# Antibody replacements against a cupin type-2 domain-containing protein

The target, a cupin type-2 domain-containing protein (residues unprefixed): MTEPKIFAHAGQGAWTLTPDGNRRRVLLSTDELMMVEFGFDKGGVGALHSHPHVQASYVAEGRFEVTIDGRTEIVETGGSFIVPSGLVHGVKALEAGRLVDSFTPHRADFLA

The starting antibody Fv (heavy chain H:, light chain L:, each numbered sequentially): VH: EVQLVQSGAEVKKPGESLKISCKGSGYTFEDGLIGWVRQMPGKGLEWMGIISPLLLYARYSPSFQGQVTISADKSITTAYLQWSSLKASDTAMYYCARDKTGGDGTSYDLWGQGTLVTVSS VL: DIVMTQTPLSSPVTLGQPASISCRSSQSLRPISDKILLSWLQQRPGQPPRLLIYEVSNRFSGVPDRFSGSGAGTDFTLKISRVEAEDVGVYYCMQDLATPHTFGGGTKVEIK

Co-folded model of the target and the binder:
């Protein structure tokens, strides 16, 4: 088994188109923690969903309308939010933007 | 076949403990959440709580917080509902159900057959 | 908590005629996208509930096309175009947008 990648530099990695029409790329992953970048055009929607993983999200760029467990707030560049395990959540990009999401444990479904 | 199979009916006395089970098969158990729902005789459905089998986090309806324990053992693909001290008012049918929003499942798309719990003096 | 209110409580219907069941949520179920987490369940006498409709209008696998769902915001409707004997039972709306997840009080459909 090769050792996990521990550095990711700007611009590295291929984008994967999400089912919602947004872009993602896995920046770094161990079994315990994964960091993923999501890219959105203005008006892009991360559809409401849930997963068992805890997700911490940082708004690297833009303005997002964020819903977690039925509560909605606007989070802008430099802001953050956290989704406890199993809660329904989703986002709408009010401007073109990027989220950096960390998941614990890793999203094995993103590594296929 | 994708299914949730619950443990059999129980007849108990007030003050006794009880742990009922819900075993999932035919799918990746930890990818979905397991909810528990009470239906008192002749009444509607009441959400009791839900558990993430991957991280073993349970959330409870305020009405059931402190009254029951929801747990899971993913190595045997089983969720549990447990009372430390039963009351006559716990007499009801109890269902487990899978809640998965996104991926290959949807909201409460799989239900167990139910476990009847009768508590009488 | 999001309260789900169903009407009518009982819907006696002549075999082969339509039935219509209403569900109203105490707050909007439309936070950020077109995905609205409103479902309809059927519980036949002596059986567990089963999923009929998810996300307002999508029929679950194996559900006959005489069942249809519609609605937006806070007002939702389940319709049965021609009631059959096997449709007797109690129908529940529910939301899983926010914890606690909540059910409507149920509507009993019966043949008169």
């Amino acid at each position: 088994m090769t050792e996990p990648k521990i550095f990711a530099h700007a611009g590295q990695g291929a984008w994967t188109l999400t089912p919602d029409g947004n872009r993602r790329r896995v920046l770094l992953s161990t079994d315990e923690l994964m960091m993923v970048e999501f890219g959105f055009d203005k008006g892009g929607v991360g559809a409401l969903h849930s997963h068992p993983h805890v997700q911490a999200s940082y708004v690297a760029e833009g303005r997002f309308e964020v819903t977690i467990d039925g509560r909605t707030e606007i989070v802008e560049t430099g802001g953050s939010f956290i989704v406890p395990s199993g809660l329904v959540h989703g986002v709408k990009a009010l401007e073109a933007g990027r989220l950096v999401d960390s998941f614990t444990p890793h999203r094995a479904d993103f590594l296929a | 076949e994708v299914q949730l199979v619950q443990s059999g009916a129980e007849v108990k006395k007030p003050g006794e403990s009880l742990k009922i089970s819900c075993k999932g098969s035919g799918y990746t158990f930890e990818d979905g959440l397991i909810g528990w729902v009470r239906q008192m005789p002749g009444k509607g459905l009441e959400w009791m709580g839900i558990i993430s089998p991957l991280l073993l986090y349970a959330r409870y309806s305020p009405s059931f917080q402190g009254q029951v324990t929801i747990s899971a053992d993913k190595s045997i693909t089983t969720a549990y509902l447990q009372w430390s001290s039963l009351k006559a008012s716990d007499t009801a049918m109890y269902y487990c159900a899978r809640d998965k929003t996104g991926g290959d499942g949807t909201s409460y798309d799989l239900w167990g057959q139910g476990t009847l719990v009768t508590v009488s003096s | 908590d999001i309260v789900m209110t169903q009407t009518p409580l009982s819907s006696p219907v002549t075999l082969g005629q339509p039935a219509s069941i209403s569900c109203r949520s105490s707050q909007s179920l439309r936070p950020i996208s077109d995905k609205i987490l409103l479902s309809w369940l059927q519980q036949r006498p002596g059986q567990p509930p089963r999923l009929l409709i998810y996300e307002v209008s999508n029929r679950f696998s194996g559900v006959p096309d005489r069942f249809s769902g519609s609605g937006a915001g806070t007002d939702f409707t389940l319709k049965i175009s021609r009631v059959e004997a096997e449709d007797v039972g109690v129908y529940y709306c529910m939301q899983d947008l926010a914890t606690p997840h909540t059910f409507g009080g149920g509507t009993k459909v019966e043949i008169k």

Every structure and outcome here is a computed prediction, not a laboratory measurement.

## H:L55S, H:Y57H and L:T99R

Do these replacements strengthen or weaken the complex with the target?

Result: They are predicted to weaken it greatly. In the parent sequence, H:L55 rests against H53 and P105, H:Y57 meets S85, and L:T99 hydrogen-bonds to D69. Arginine might seem a good partner for that aspartate, but the mutant cannot be placed reliably, so its contacts are unknown.

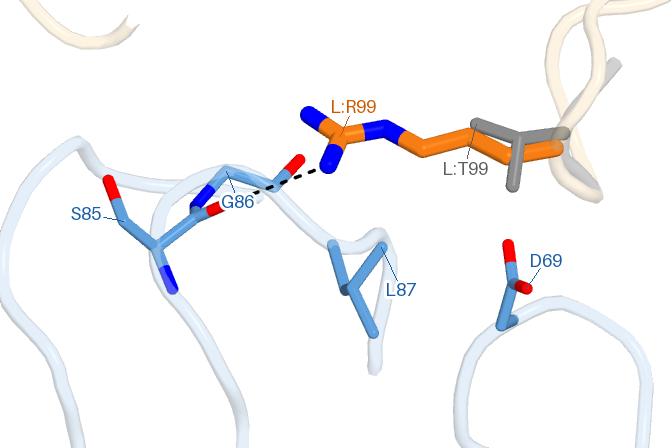
L:T99R near D69, S85 and L87, with the old side chain gray, the new one orange and target residues blue. Here and below, any dashes link polar atoms that lie close in one sampled model; the text goes by what most predictions agree on, which may be fewer bonds.

## H:D31P, L:S33Y and L:L97F

What do these replacements do to binding?

Result: They weaken predicted binding. Originally H:D31 grazes P52, L:S33 grazes V45 and L48, and L:L97 lies against L48 and G70. The mutant's position is uncertain; proline may restrict its loop, or the aromatic rings may lack room.

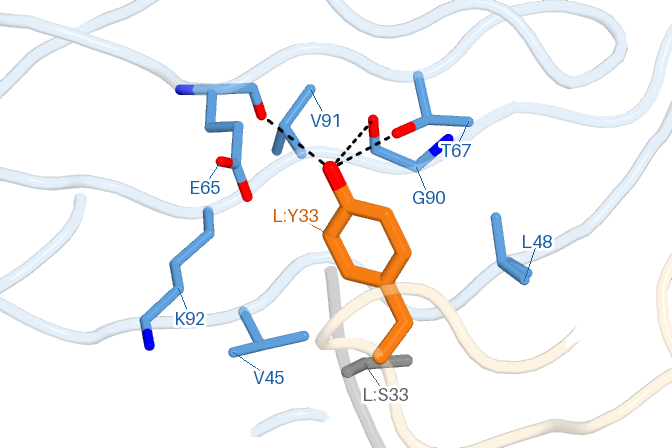
L:S33Y with V45, L48 and nearby target residues.

## H:L55K, L:L37D and L:L97D

What would you expect these replacements to do to binding strength, if anything?

Result: Probably weaken it greatly, with no dependable binding geometry predicted. The parent's leucines cover H53 and P105 (H:L55), V88 (L:L37), and L48 and G70 (L:L97). Burying charges against these largely nonpolar partners is likely to be costly.

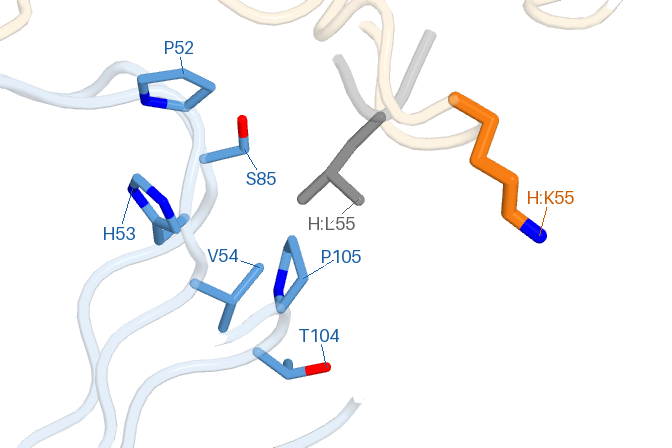
H:L55K among P52, H53, V54 and P105.

## L:P31R, L:I32L and L:L37E

What's the binding verdict on this mutant?

Result: Unfavorable, with much weaker predicted binding. In the parent sequence, L:P31 contacts L48 and T67, L:I32 spans E65, T67, G90, V91 and K92, and L:L37 covers V88. The new contacts are unresolved, though the added charges and leucine's different branching could each spoil this fit.

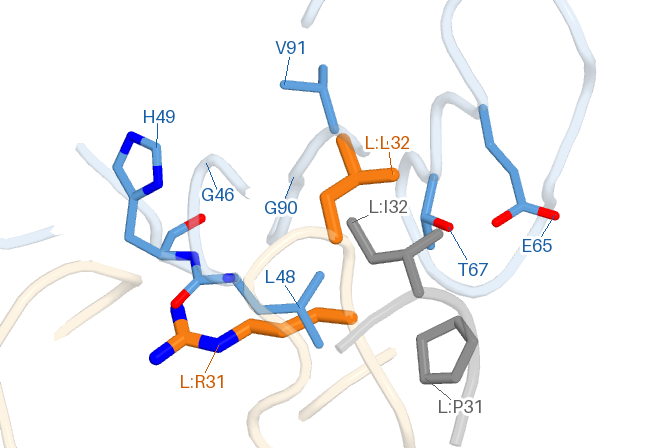
L:I32L and L:P31R laid onto the parent's pose near L48, E65, T67 and V91.

## H:Y57H, L:L97D and L:T99N

Does this combination strengthen or weaken the complex?

Result: It greatly weakens the modelled complex, leaving no trustworthy arrangement. Aspartate puts a charge where L:L97 meets L48 and G70, a plausible mismatch. The other replacements may disturb the H:Y57 contact with S85 and the hydrogen bonding of L:T99 to D69.

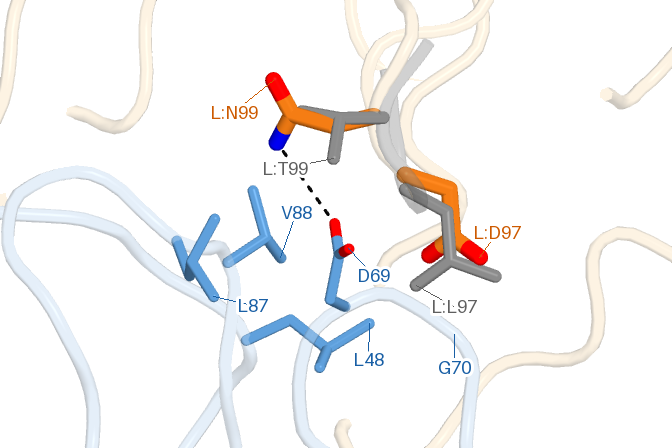
L:L97D and L:T99N near L48, D69 and G70.

## H:L54I and L:L97I

What does exchanging these leucines for isoleucine do to binding?

Result: It sharply weakens predicted binding. In the parent, H:L54 sits against P52 and P105, and L:L97 against L48 and G70; the mutant has no reliable placement. Isoleucine is similarly nonpolar but branches nearer the backbone, suggesting that shape matters at one or both sites.

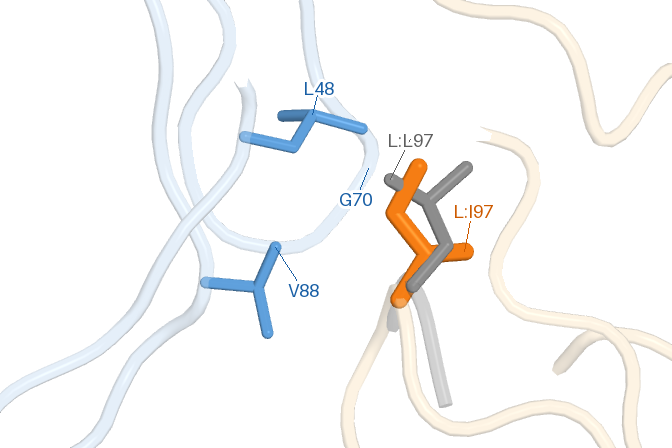
L:L97I with L48, G70 and V88.

## H:T101M, H:G102F and H:G105M

What would you expect these replacements to do to binding?

Result: Probably strengthen it, according to the prediction, and this mutant becomes the parent sequence. Neither glycine in the third heavy-chain binding loop holds a steady contact. Now H:F102 reaches H51, P52, H53, R107 and D109, and H:M105 meets H49. H:M101 loses threonine's backbone hydrogen bond to S50, and H:R59 loses its bond to S85. The newly covered surface plausibly outweighs those losses.

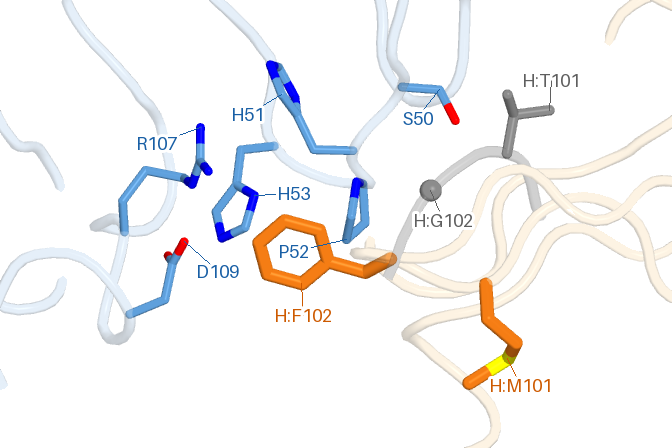
H:G102F and H:T101M near S50 to H53, R107 and D109, with the old binder laid onto the new pose.

## H:S52Y, H:Y57H and L:A98H

What's the binding verdict on these replacements?

Result: Unfavorable, with far weaker computed binding. H:Y52 contacts H51, P52 and G86 but gives up serine's hydrogen bond to S85. H:H57 only skims S85, whereas tyrosine covers P84, S85 and L87 in the current parent. L:H98, like alanine, hardly engages D69 and G70. A loosened hold around S85 is a likely cause.

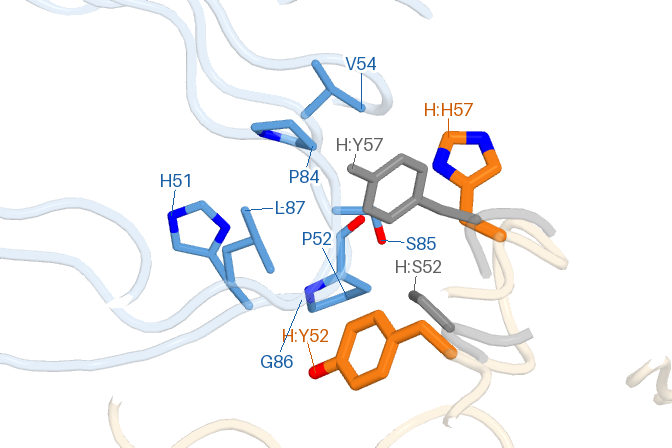
H:S52Y and H:Y57H near H51, P52 and P84 to L87.

## L:I32H and L:K35R

Does this pair strengthen or weaken the complex?

Result: It strengthens the predicted complex, and both replacements join the parent sequence. L:H32 leans on K92 in place of isoleucine's contacts with E65, T67, G90 and V91. L:R35, like lysine, lies against L48 and hydrogen-bonds to its backbone. These contacts do not readily explain the gain.

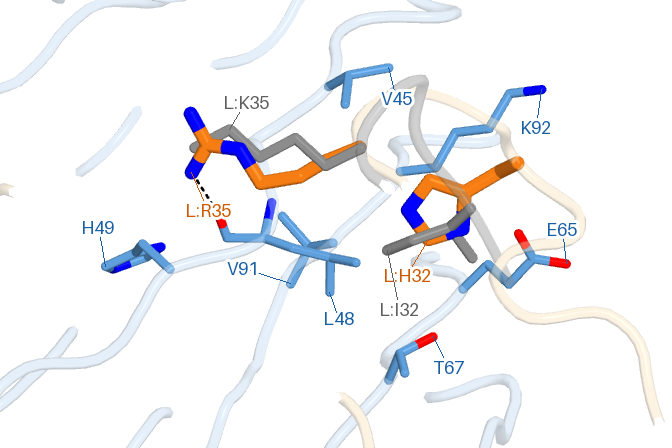
L:I32H and L:K35R near L48, E65, T67 and K92.

## H:D31L, H:S52N and L:H32R

What do these replacements do to binding?

Result: They greatly weaken modelled binding. H:L31 remains at the margin of P52, while H:N52 still bonds to S85 and adds a hydrogen bond to the P52 backbone. L:R32 leaves K92 for G90, V91 and a bond to the G46 backbone. Meanwhile H:L55 loses V54 and S85, so the new bonds may come at the expense of nearby fit.

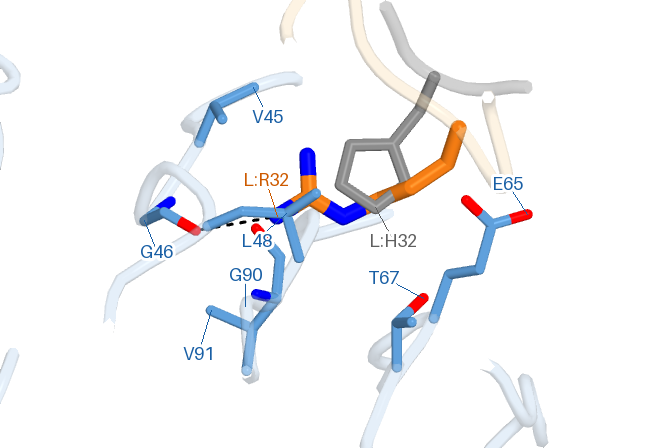
L:H32R with G46, G90 and V91.

## H:L33S and H:Y57I

How would you expect this pair to affect binding, if at all?

Result: It is expected to weaken binding. H:S33 lacks leucine's contact with G86, and H:I57 merely brushes S85 where tyrosine spans P84, S85 and L87. Both smaller side chains seem to leave this target loop less well covered.

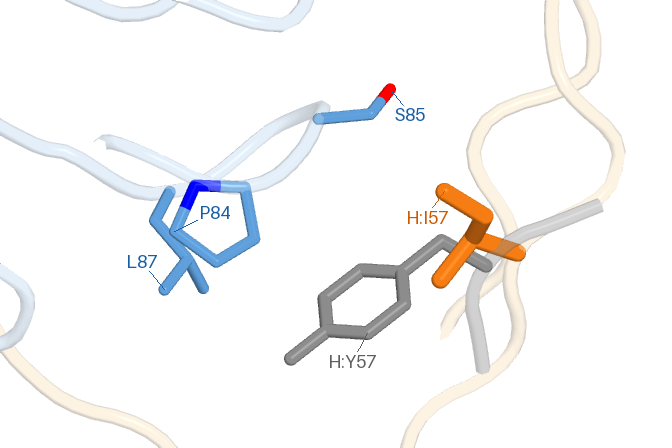
H:Y57I beside P84, S85 and L87.

## H:Y57M, H:K100Y and L:A98Y

What's the binding verdict on this combination?

Result: Unfavorable, with much weaker predicted binding and no clear docking position. Methionine removes the H:Y57 ring from P84, S85 and L87. The new tyrosines may crowd the places where H:K100 meets V88 and L:A98 grazes D69 and G70.

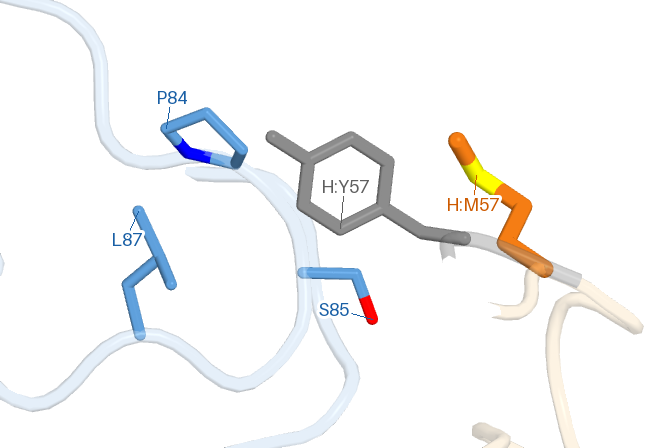
H:Y57M beside P84, S85 and L87.

## H:L33Q, H:D104E and L:D96S

Do these replacements strengthen or weaken the complex?

Result: They strengthen the computed complex and pass into the parent sequence. H:Q33 keeps leucine's contact with G86 and adds a hydrogen bond to its backbone, a natural partner for an amide. As before, H:104 has no steady contact and L:96 only skims V88. Elsewhere H:M101 settles against S50, H51 and P52, while H:L55 loses V54 and S85 and H:Y57 loses P84. The new bond may help, but no replacement is tested alone.

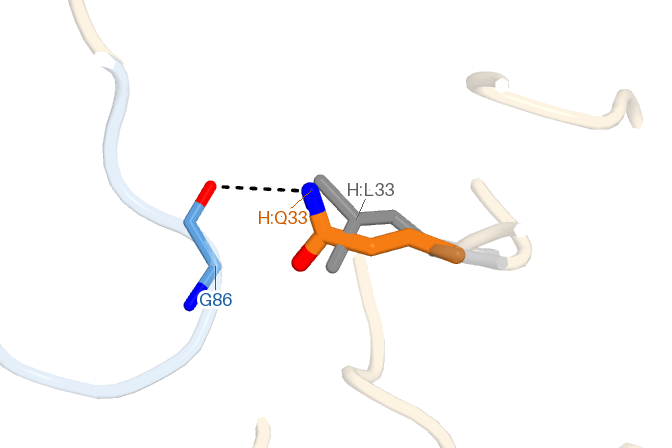
H:L33Q beside G86.

## H:L54I, H:L55V and H:M101N

What does this set do to binding?

Result: It weakens predicted binding. H:I54 retains P52 and P105, but the shorter H:V55 loses P105. H:N101 stays against H51 and P52, as methionine does, and hydrogen-bonds to S50 and the H51 backbone. However, H:F102 loses the backbone bond to S50 that it makes in the current parent. The added polar contacts apparently do not compensate.

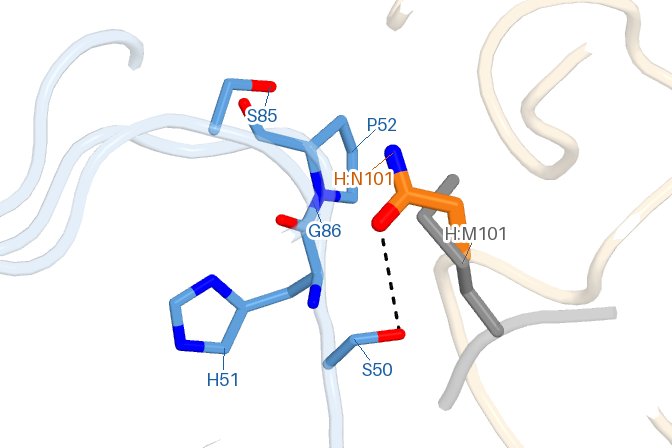
H:M101N near S50, H51 and P52.

## H:Q33F, L:H32I and L:R35K

What would you expect these replacements to do to binding strength?

Result: Probably weaken it greatly, the prediction suggests. H:F33 touches H51, P52 and G86 but cannot make glutamine's hydrogen bond, and H:S52 loses its bond to S85. In this parent, L:H32 contacts L48, G90, V91 and K92 and bonds to T67; isoleucine meets only E65 and V91. L:K35 keeps the bond to L48 without arginine's packing. Losses on either chain could be responsible.

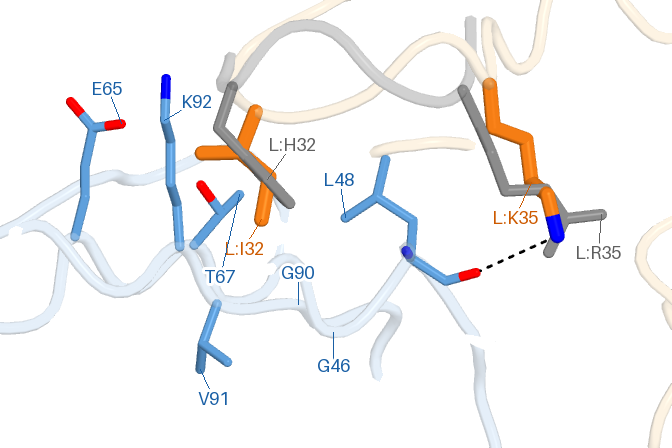
L:H32I and L:R35K near L48, E65, T67 and V91.

## H:G103D and L:H32I

What's the binding verdict on this pair?

Result: Indifferent, with no real change in predicted binding, so the parent sequence stays. H:D103 brushes P19, where glycine has no steady contact. L:I32 gives up K92 and the T67 hydrogen bond but fits against L48, E65, T67, G90 and V91. Unless the replacements offset each other, either residue suits L:32.

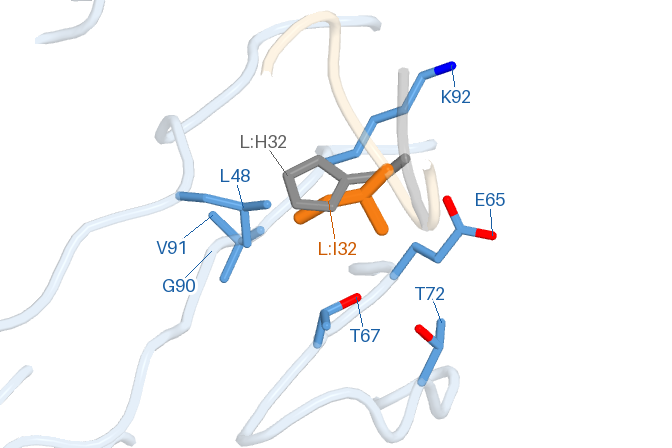
L:H32I among L48, E65, T67 and G90 to K92.

## H:A58T, L:P31L and L:R35K

Does this set strengthen or weaken the complex?

Result: It weakens the modelled complex. H:58 has no steady target contact before or after. L:L31 keeps T67 but loses proline's contact with L48, and neighboring L:D34 parts from A47. L:K35 preserves arginine's interactions with L48. A subtle shift of this light-chain loop may explain the decline.

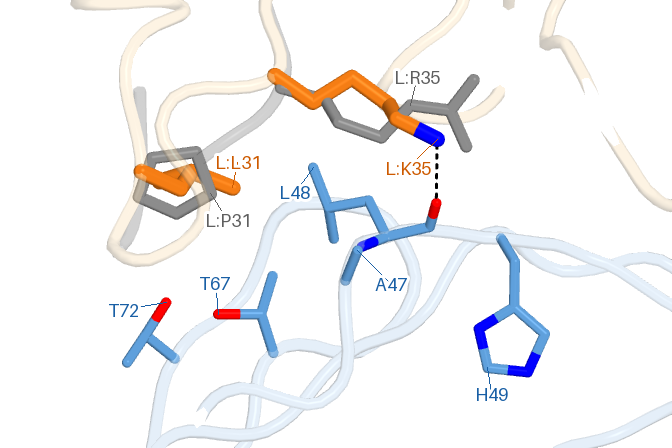
L:P31L and L:R35K near A47, L48 and T67.

## The design with H:L33Q, H:T101M, H:G102F, H:D104E, H:G105M, L:I32H, L:K35R and L:D96S

The best design overall, predicted to bind far more strongly than the start: VH: EVQLVQSGAEVKKPGESLKISCKGSGYTFEDGQIGWVRQMPGKGLEWMGIISPLLLYARYSPSFQGQVTISADKSITTAYLQWSSLKASDTAMYYCARDKMFGEMTSYDLWGQGTLVTVSS VL: DIVMTQTPLSSPVTLGQPASISCRSSQSLRPHSDRILLSWLQQRPGQPPRLLIYEVSNRFSGVPDRFSGSGAGTDFTLKISRVEAEDVGVYYCMQSLATPHTFGGGTKVEIK

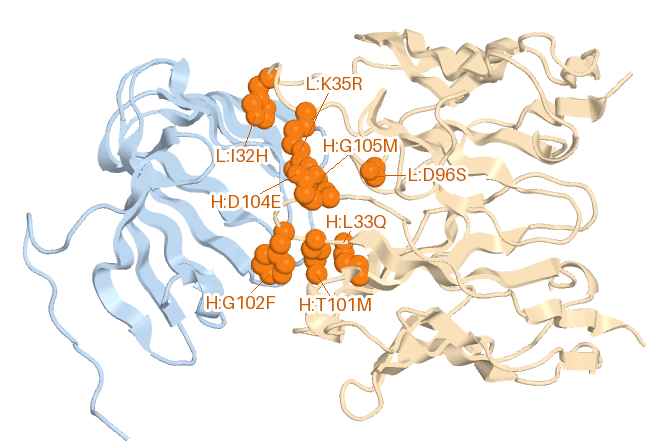
The whole final complex, with the target pale blue, the binder pale orange and side chains that differ from the start as orange spheres.

## What this target wants from a binder

Along H49 to H53, the predictions favor large nonpolar side chains: H:M101, H:F102 and H:M105, introduced together. Around S85 to L87 they favor well-placed hydrogen-bond partners, with H:Q33 bonding to G86, and H:R59 and the small H:S52 bonding to S85. H:L54 and H:L55 supply nonpolar cover for P105, with H:L54 also reaching P52.

On the light chain, L:P31, L:D34 and L:R35 gather around L48. Arginine appears preferable to lysine at L:35, while histidine or isoleucine seems acceptable at L:32. Leucines at L:37 and L:97 cover V88 and G70, and L:T99 hydrogen-bonds to D69.

The predictions disfavor mutants that put charges in place of interface leucines, enlarge H:S52, or replace H:L55, H:Y57, L:P31, L:L97 or L:T99, although each such mutant carries other replacements too. Added hydrogen bonds do not guarantee a gain, so the predicted preference is for new contacts that leave most of the existing fit intact.